Holding a Nanobody on the Helix of an Acyl Carrier Protein

Let's start with a histidine. It is the only one in the target, and it sits on a helix with acidic residues for neighbors. The target is the acyl carrier protein from Luteibacter, one of the small proteins that carry growing fatty acyl chains during lipid synthesis. The binder is a nanobody of 116 residues. Every structure and every gain, loss or tie described here is a computational estimate, and nothing has been measured.

Target sequence: MPIPKDRQILSLGQIFDASYRPDEIDFEVFSELLTHVSQELGIPRGLLRPTDRFDVELAPGIGNEWDSGIGILVLDMQRFAKRKGRPVDRELVSLDDYLRFMSEVYE
Starting nanobody: QVQLVESGGGLVQPGGRLRLSCAASGFPGTPSLMQWYRQSPGTERELVAAIWILLGTTDYGDSVKGRFTISRDNAKTTVYLEMNSLKPEDTATYYCSADYLDDIYWGRGTQVTVSS

Modelled complex:
Amino acid sequence: MPIPKDRQILSLGQIFDASYRPDEIDFEVFSELLTHVSQELGIPRGLLRPTDRFDVELAPGIGNEWDSGIGILVLDMQRFAKRKGRPVDRELVSLDDYLRFMSEVYE
Amino acid sequence: QVQLVESGGGLVQPGGRLRLSCAASGFPGTPSLMQWYRQSPGTERELVAAIWILLGTTDYGDSVKGRFTISRDNAKTTVYLEMNSLKPEDTATYYCSADYLDDIYWGRGTQVTVSS
């Protein structure tokens, strides 16, 4: 099921405030990560929600499954986890899973 | 006051090298994405290179892959474009952009001319 066509376009601050406290994820880190996801998936940033699922709202179109930007997001997690000497111990179900993991390891 | 200032452009022979710089100042925080675009008269602006400032991940336009390299300084206030093996078709005005929160900012551009 794709992103609803009538979903409201929100600012970075609106999406952040609906989903996180500032002590959970740094806002500038969130801002970069969400913008990066938007570009890799080809989805306008204001239409993304942390609760969106990679197999539902964010699912690639027919014929795009192995060329999707989701692979790049997985590579991000693997690269940064390796740098920190830490396993990728999180299944990528929702966008929130990516955002939280990357905020812990991006440095 | 937010500013992006490009520098390093000039005239160079085919096969030559140049390094462009884009200095960002006046931002309340760190931009997320900084990019180089280029434009020749009568054409649309073309993406050349991009860097995610915190992530460090880069991307390139097909015509410059392997020849150009984007990087950032340690303070994350300046991005560079190292241009190698320059060709006449690289002649353009090169513009820096920065994505900060909900806004995109542009510099004034710097001219690169590759000519015999």

Numbers run straight along each chain as shown. The histidine is the target's His36, and in the starting model the binder's Trp52, in CDR2, lies against it and hydrogen-bonds to it. Trp52 also covers the target's Glu32, Thr35 and Gln39. Beside it, Leu54 meets the target's Val29, Glu32 and Tyr106, while Leu55 reaches Leu33, His36 and Phe80. From CDR1, Thr30 and Ser32 hydrogen-bond to the target's Glu28 and Glu32. CDR3 works the far side: Tyr100 bonds to Glu28, Leu101 sits on Phe27, and Asp102 forms a salt bridge with Arg45. This design is our first running best.

1. The first step is Gly29Leu/Ile53Arg, one swap in CDR1 and one in CDR2. The pair is predicted to diminish binding sharply, and the running best stays put. Before the change, Gly29 only grazes the target's Glu28, and Ile53 only grazes Glu32. Afterward the model can't settle on a trustworthy arrangement, so there are no new contacts to read. An arginine near a glutamate sounds favorable on charge, so the old contacts don't explain the drop.

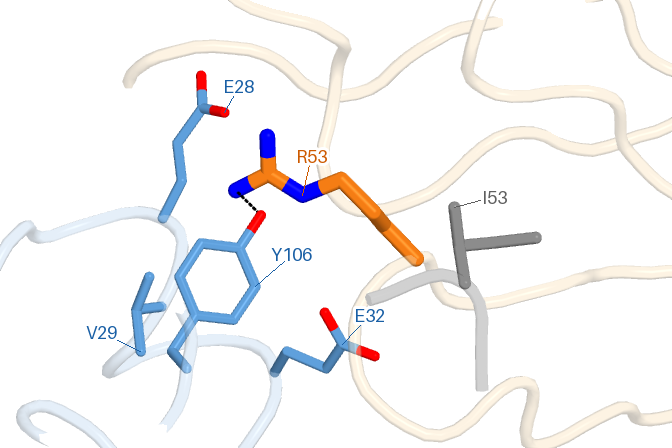
Close-up of Ile53Arg with the target's Glu28, Val29, Glu32 and Tyr106; the old side chain is gray, the new one orange and the target's residues blue. Only one of the repeated predictions is pictured each time, with dashes for its possible hydrogen bonds; the text counts only contacts that most of the models share.

2. Next comes Gly29Asn/Trp52Tyr, again across CDR1 and CDR2. It is predicted to bind far more weakly than the running best, which we keep. Gly29 has little to lose at Glu28, but Trp52 is the broad ring spread over the target's Glu32, Thr35, His36 and Gln39. Tyrosine is aromatic too, only smaller, so it probably covers less of that surface. The asparagine came along at the same time, so the blame can't be assigned.

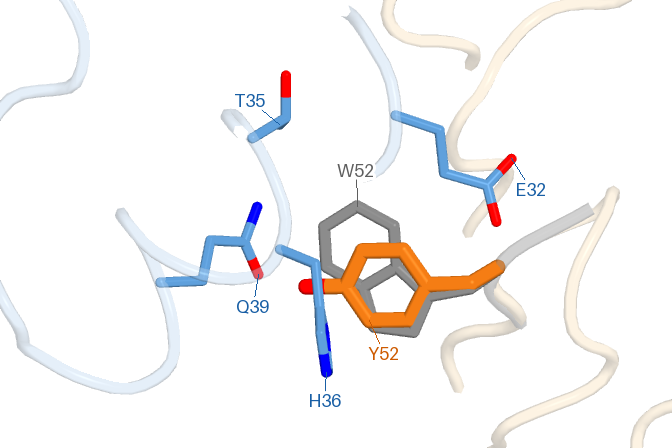
Close-up of Trp52Tyr, laid onto the earlier design's pose, with the target's Glu32, Thr35, His36 and Gln39.

3. Now two CDR1 positions change together, Thr30Val/Leu33Val. Binding is again predicted to diminish by a large margin, and neither swap is carried forward. Thr30 holds the target's Glu28 through its backbone, and the binder's Leu33 makes only slight contact with the target's Gln39. Both swaps are modest in size, and a backbone bond doesn't depend directly on the side chain. The contacts don't tell us why the loss is so large.

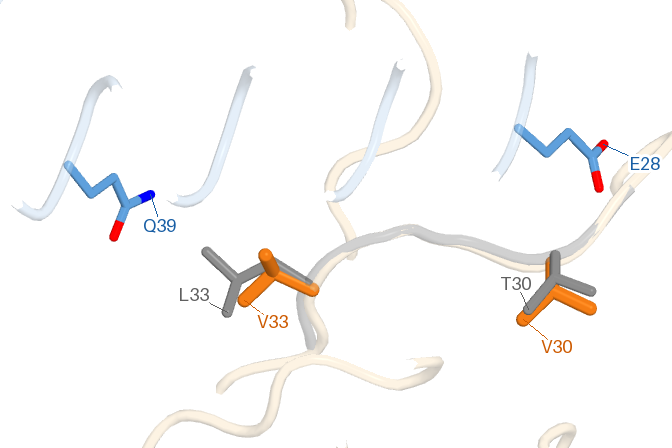
Close-up of Thr30Val and Leu33Val, laid onto the earlier design's pose, with the target's Glu28 and Gln39.

4. Thr30Tyr/Trp52Gln puts an aromatic ring into CDR1 and takes one out of CDR2. The model predicts far weaker binding, so the running best is unchanged. Thr30 had its backbone bond to the target's Glu28, and Trp52 had its wide contact around His36. Glutamine can still hydrogen-bond, but it has no ring to lay over the helix, which may be the larger cost. With both positions changed, that remains an inference.

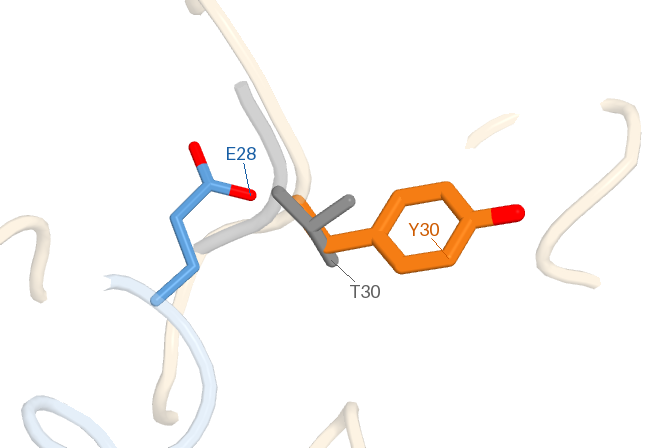
Close-up of Thr30Tyr, laid onto the earlier design's pose, with the target's Glu28.

5. Here the swaps are Ser32Asn in CDR1 and Thr57Leu at the far end of CDR2. Together they are predicted to bind much more weakly, and we return to the running best. The side chain of Ser32 bonds to the backbone of the target's Glu32, while Thr57 lightly touches Asp76 and Arg79. A greasy leucine has little to offer two charged residues, which may be part of the trouble. The asparagine's share is unknown.

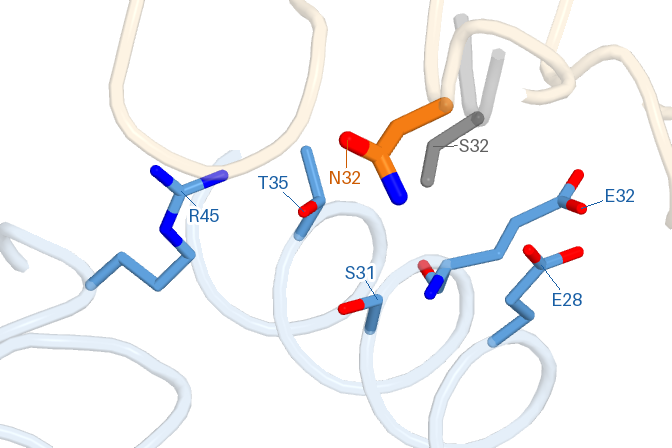
Close-up of Ser32Asn with the target's Glu28, Ser31, Glu32, Thr35 and Arg45.

6. Ser32Glu/Leu101Lys places a negative charge in CDR1 and a positive one in CDR3. The pair is predicted to diminish binding severely, and it is set aside. Ser32 rests against the target's Glu32, so a glutamate there brings two like charges together, a likely source of repulsion. Leu101 had been sitting on the target's Phe27, with its backbone bonded to Arg45. The lysine may matter too, but this step can't separate them.

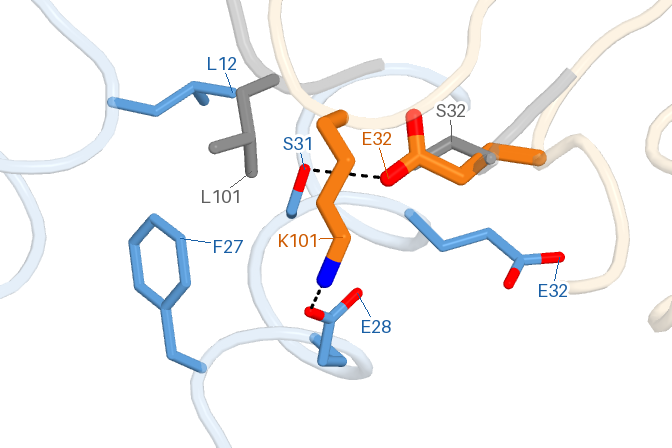
Close-up of Leu101Lys and Ser32Glu with the target's Leu12, Phe27, Glu28, Ser31 and Glu32.

7. Leu33Ile/Leu55Phe trades one greasy side chain for another at two places. Even so, it is predicted to bind far more weakly, and the running best stands. The binder's Leu33 contributes little, but Leu55 fits against the target's Leu33, His36 and Phe80, and its backbone bonds to Glu32 and Arg79. Polarity hardly changes, so the larger ring of phenylalanine may simply not fit where leucine did.

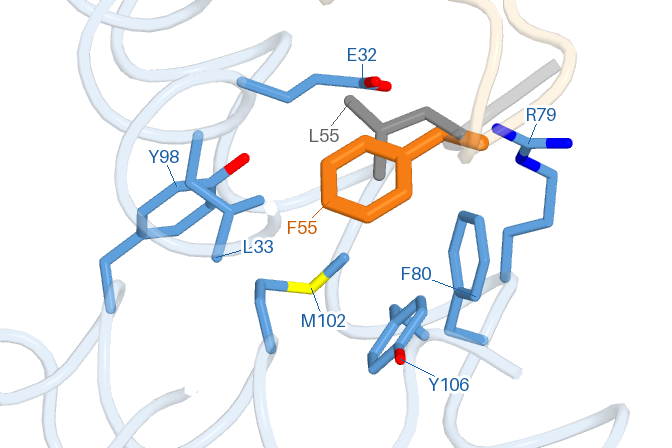
Close-up of Leu55Phe, laid onto the earlier design's pose, with the target's Glu32, Leu33, Arg79, Phe80, Tyr98, Met102 and Tyr106.

8. Thr30Val returns, this time with Leu101Met in CDR3. Binding is predicted to fall a long way, so neither swap is kept. Thr30 offers its backbone bond to the target's Glu28, and Leu101 covers Phe27 while its backbone bonds to Arg45. Methionine is greasy and close to leucine in size, so it might have been expected to serve. Nothing in the contacts accounts for so large a drop.

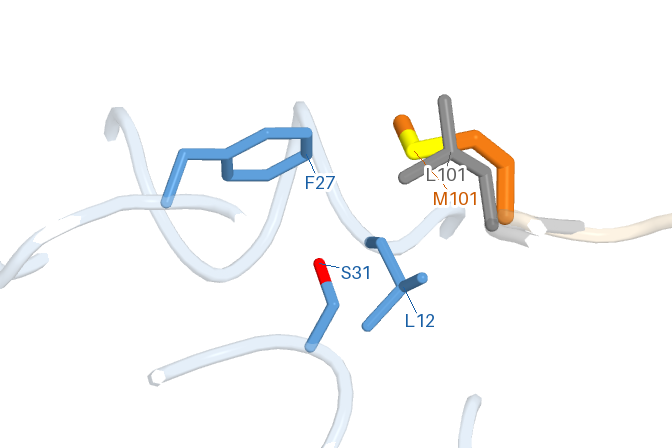
Close-up of Leu101Met, laid onto the earlier design's pose, with the target's Leu12, Phe27 and Ser31.

9. Ile53Gly/Thr57Lys changes two CDR2 positions. It is predicted to boost binding, and both swaps go forward in a new running best. Gly53 touches the target's Glu32 as lightly as Ile53 did. Position 57 changes far more: where threonine only brushed Asp76 and Arg79, lysine forms a salt bridge with Asp76, and it contacts and hydrogen-bonds to His36. Opposite charges probably help here. The gain has a price, since Thr30 loses its bond to Glu28 and Ser32 its bond to Glu32.

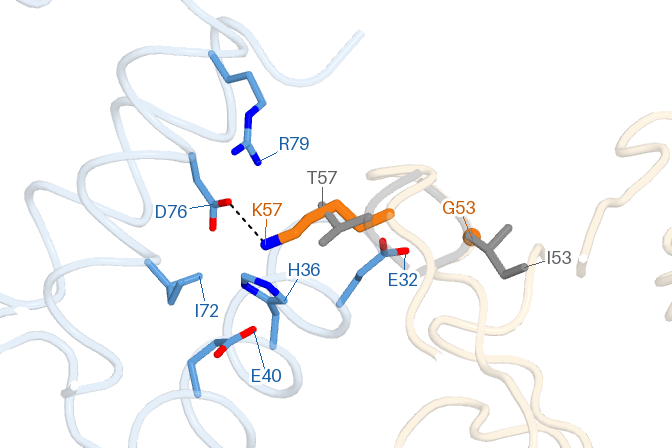
Close-up of Thr57Lys and Ile53Gly with the target's Glu32, His36, Glu40, Ile72, Asp76 and Arg79.

10. From that new design, Trp52His/Asp102Tyr alters CDR2 and CDR3. It is predicted to bind far more weakly, and the running best remains. Trp52 no longer hydrogen-bonds to the target's His36 but still covers it, along with Glu32, Thr35 and Gln39. Asp102 pairs with Arg45, and its side chain bonds to the backbone of Leu12. Tyrosine carries no negative charge to answer that arginine, a plausible reason for some of the loss.

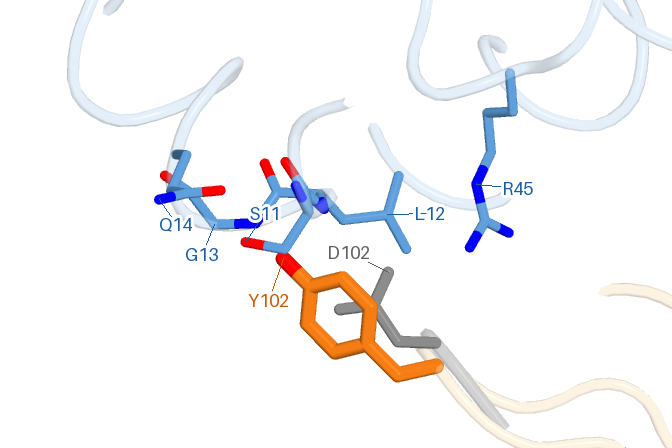
Close-up of Asp102Tyr, laid onto the earlier design's pose, with the target's Ser11, Leu12, Gly13, Gln14 and Arg45.

11. Leu54Pro/Tyr100Ser is the next pair, and the prediction is a large loss of binding. Both swaps are dropped. Leu54 lies against the target's Val29, Glu32 and Tyr106, and its backbone bonds to Glu32. Tyr100 both touches Glu28 and hydrogen-bonds to it. Serine keeps a hydroxyl but is much smaller and has no ring, so it may fall short of Glu28. The proline could be equally to blame.

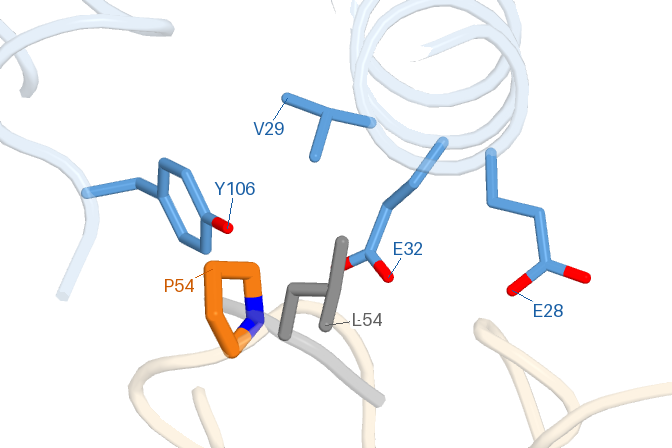
Close-up of Leu54Pro, laid onto the earlier design's pose, with the target's Glu28, Val29, Glu32 and Tyr106.

12. Trp52Tyr appears again, now joined by Lys57Arg. The model expects binding to be much weaker, and Lys57 stays in the running best. Lys57 has its salt bridge to the target's Asp76 and its bond to His36, and arginine would keep the positive charge. Lost charge therefore can't be the explanation. The smaller ring at position 52 may be, although arginine's different shape can't be ruled out.

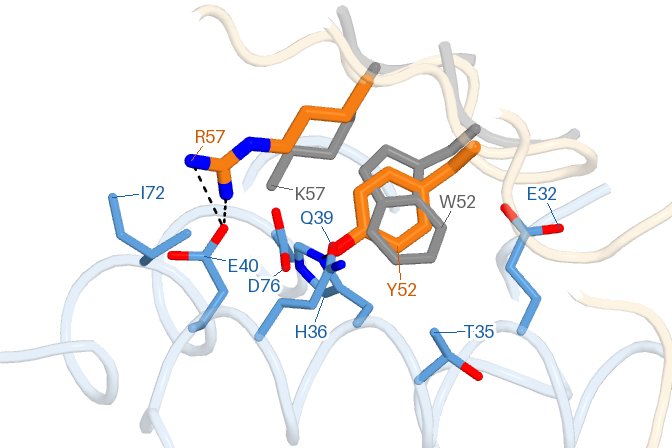
Close-up of Lys57Arg and Trp52Tyr with the target's Glu32, Thr35, His36, Gln39, Glu40, Ile72 and Asp76.

13. Ser32Ala/Leu55Ile makes two small changes. Their predicted effect is anything but small: binding is diminished heavily, and the running best is kept. Ser32 by now only rests against the target's Glu32, without a hydrogen bond. Leu55 still reaches Leu33, His36 and Phe80. Isoleucine is as greasy as leucine and the same size, but branches differently, so shape may matter at this spot.

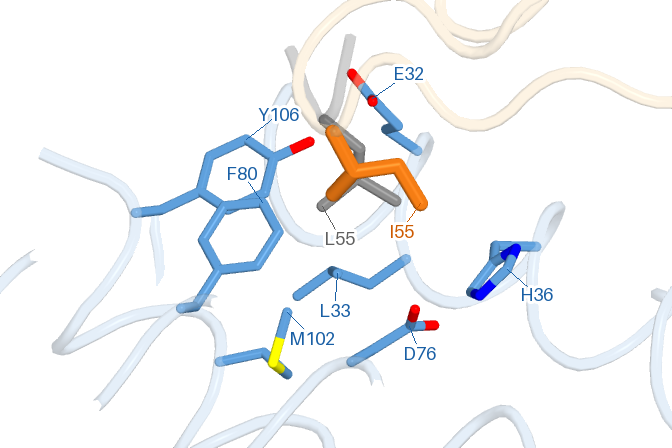
Close-up of Leu55Ile with the target's Glu32, Leu33, His36, Asp76, Phe80, Met102 and Tyr106.

14. Gly29Tyr/Trp52Tyr brings two tyrosines at once. The pair is predicted to bind far more weakly, and the running best holds. Gly29 still makes only a passing contact with the target's Glu28, so there was little there to lose. Trp52 had much more, and once more the smaller ring probably covers less of the helix. A bulky side chain in place of glycine could also contribute.

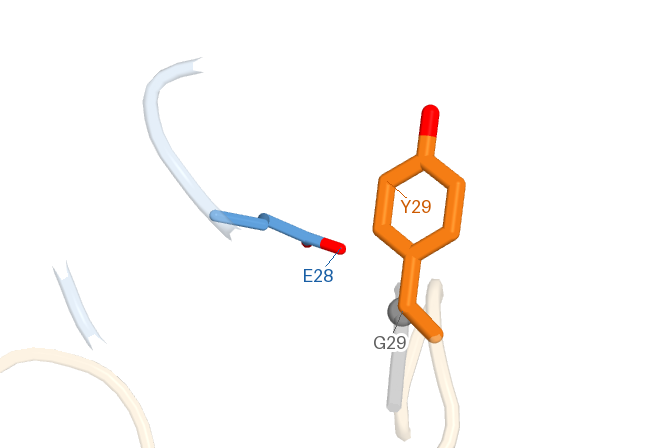
Close-up of Gly29Tyr, laid onto the earlier design's pose, with the target's Glu28.

15. Ser32His/Leu54Lys changes CDR1 and CDR2 together. It is predicted to bind more tightly, and both swaps join the running best. His32 keeps its contact with the target's Glu32 and adds Ser31. Lys54 holds on to Val29, Glu32 and Tyr106, preserves the backbone bond to Glu32, and now reaches Glu28 as well. A positive side chain between two glutamates is a likely help, though the model shows no salt bridge there, and the two swaps can't be credited separately.

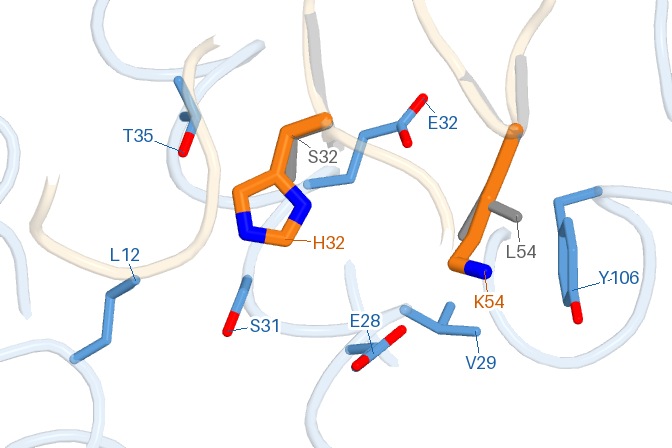
Close-up of Leu54Lys and Ser32His with the target's Leu12, Glu28, Val29, Ser31, Glu32, Thr35 and Tyr106.

16. Leu33Phe/Leu101Gly enlarges one side chain and removes another. Binding is predicted to diminish greatly, and the running best is unchanged. The binder's Leu33 makes only light contact with the target's Gln39. Leu101 covers Phe27, and its backbone bonds to Arg45. Glycine has no side chain to set against that phenylalanine, which may explain part of the loss, while the effect of Phe33 remains open.

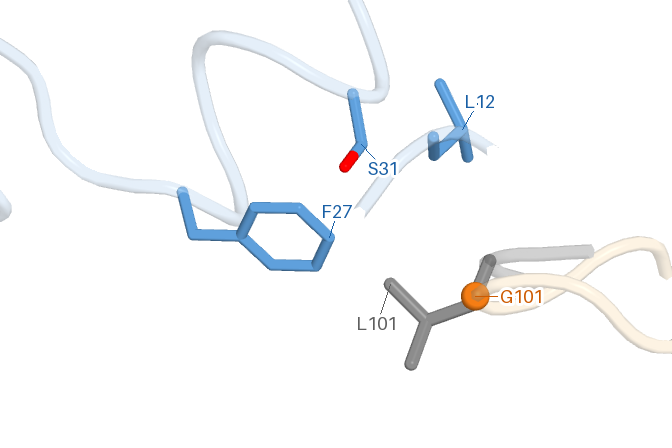
Close-up of Leu101Gly with the target's Leu12, Phe27 and Ser31.

The overall best is therefore the design from step 15, which carries Ser32His, Ile53Gly, Leu54Lys and Thr57Lys. It is predicted to bind far more tightly than the starting nanobody, though the model is only moderately confident in the interface.

Final nanobody: QVQLVESGGGLVQPGGRLRLSCAASGFPGTPHLMQWYRQSPGTERELVAAIWGKLGKTDYGDSVKGRFTISRDNAKTTVYLEMNSLKPEDTATYYCSADYLDDIYWGRGTQVTVSS

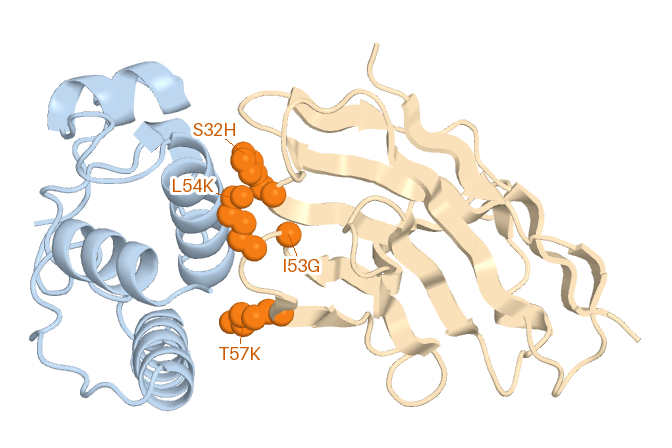
The whole final complex, with the target in pale blue, the binder in pale orange and the side chains that differ from the start as orange spheres.

So what does this target want from a binder? The predictions favor a broad aromatic at position 52, lying over the target's Glu32, Thr35, His36 and Gln39. Tyrosine, glutamine and histidine all went with large losses there, though always beside a second swap. Next to it, they favor lysines at 54 and 57, facing Glu28 and Glu32 on one side and Glu40, Asp76 and His36 on the other. Positive charge alone is no guarantee, since arginine at 53 or 57 came with heavy losses in its pairings.

Position 55 seems to want leucine itself against Leu33, His36 and Phe80, as neither phenylalanine nor isoleucine held up. In CDR3, keep Tyr100 at Glu28, greasy Leu101 on Phe27, and Asp102 paired with Arg45. At position 32, histidine is favored alongside Lys54, and a glutamate facing the target's own Glu32 is best avoided.

Be cautious, too, at positions 29, 30 and 33. They touch the target lightly or only through the backbone, yet every pair that changed them was predicted to do much worse. Because all the swaps came in twos, treat these as leanings to test one at a time.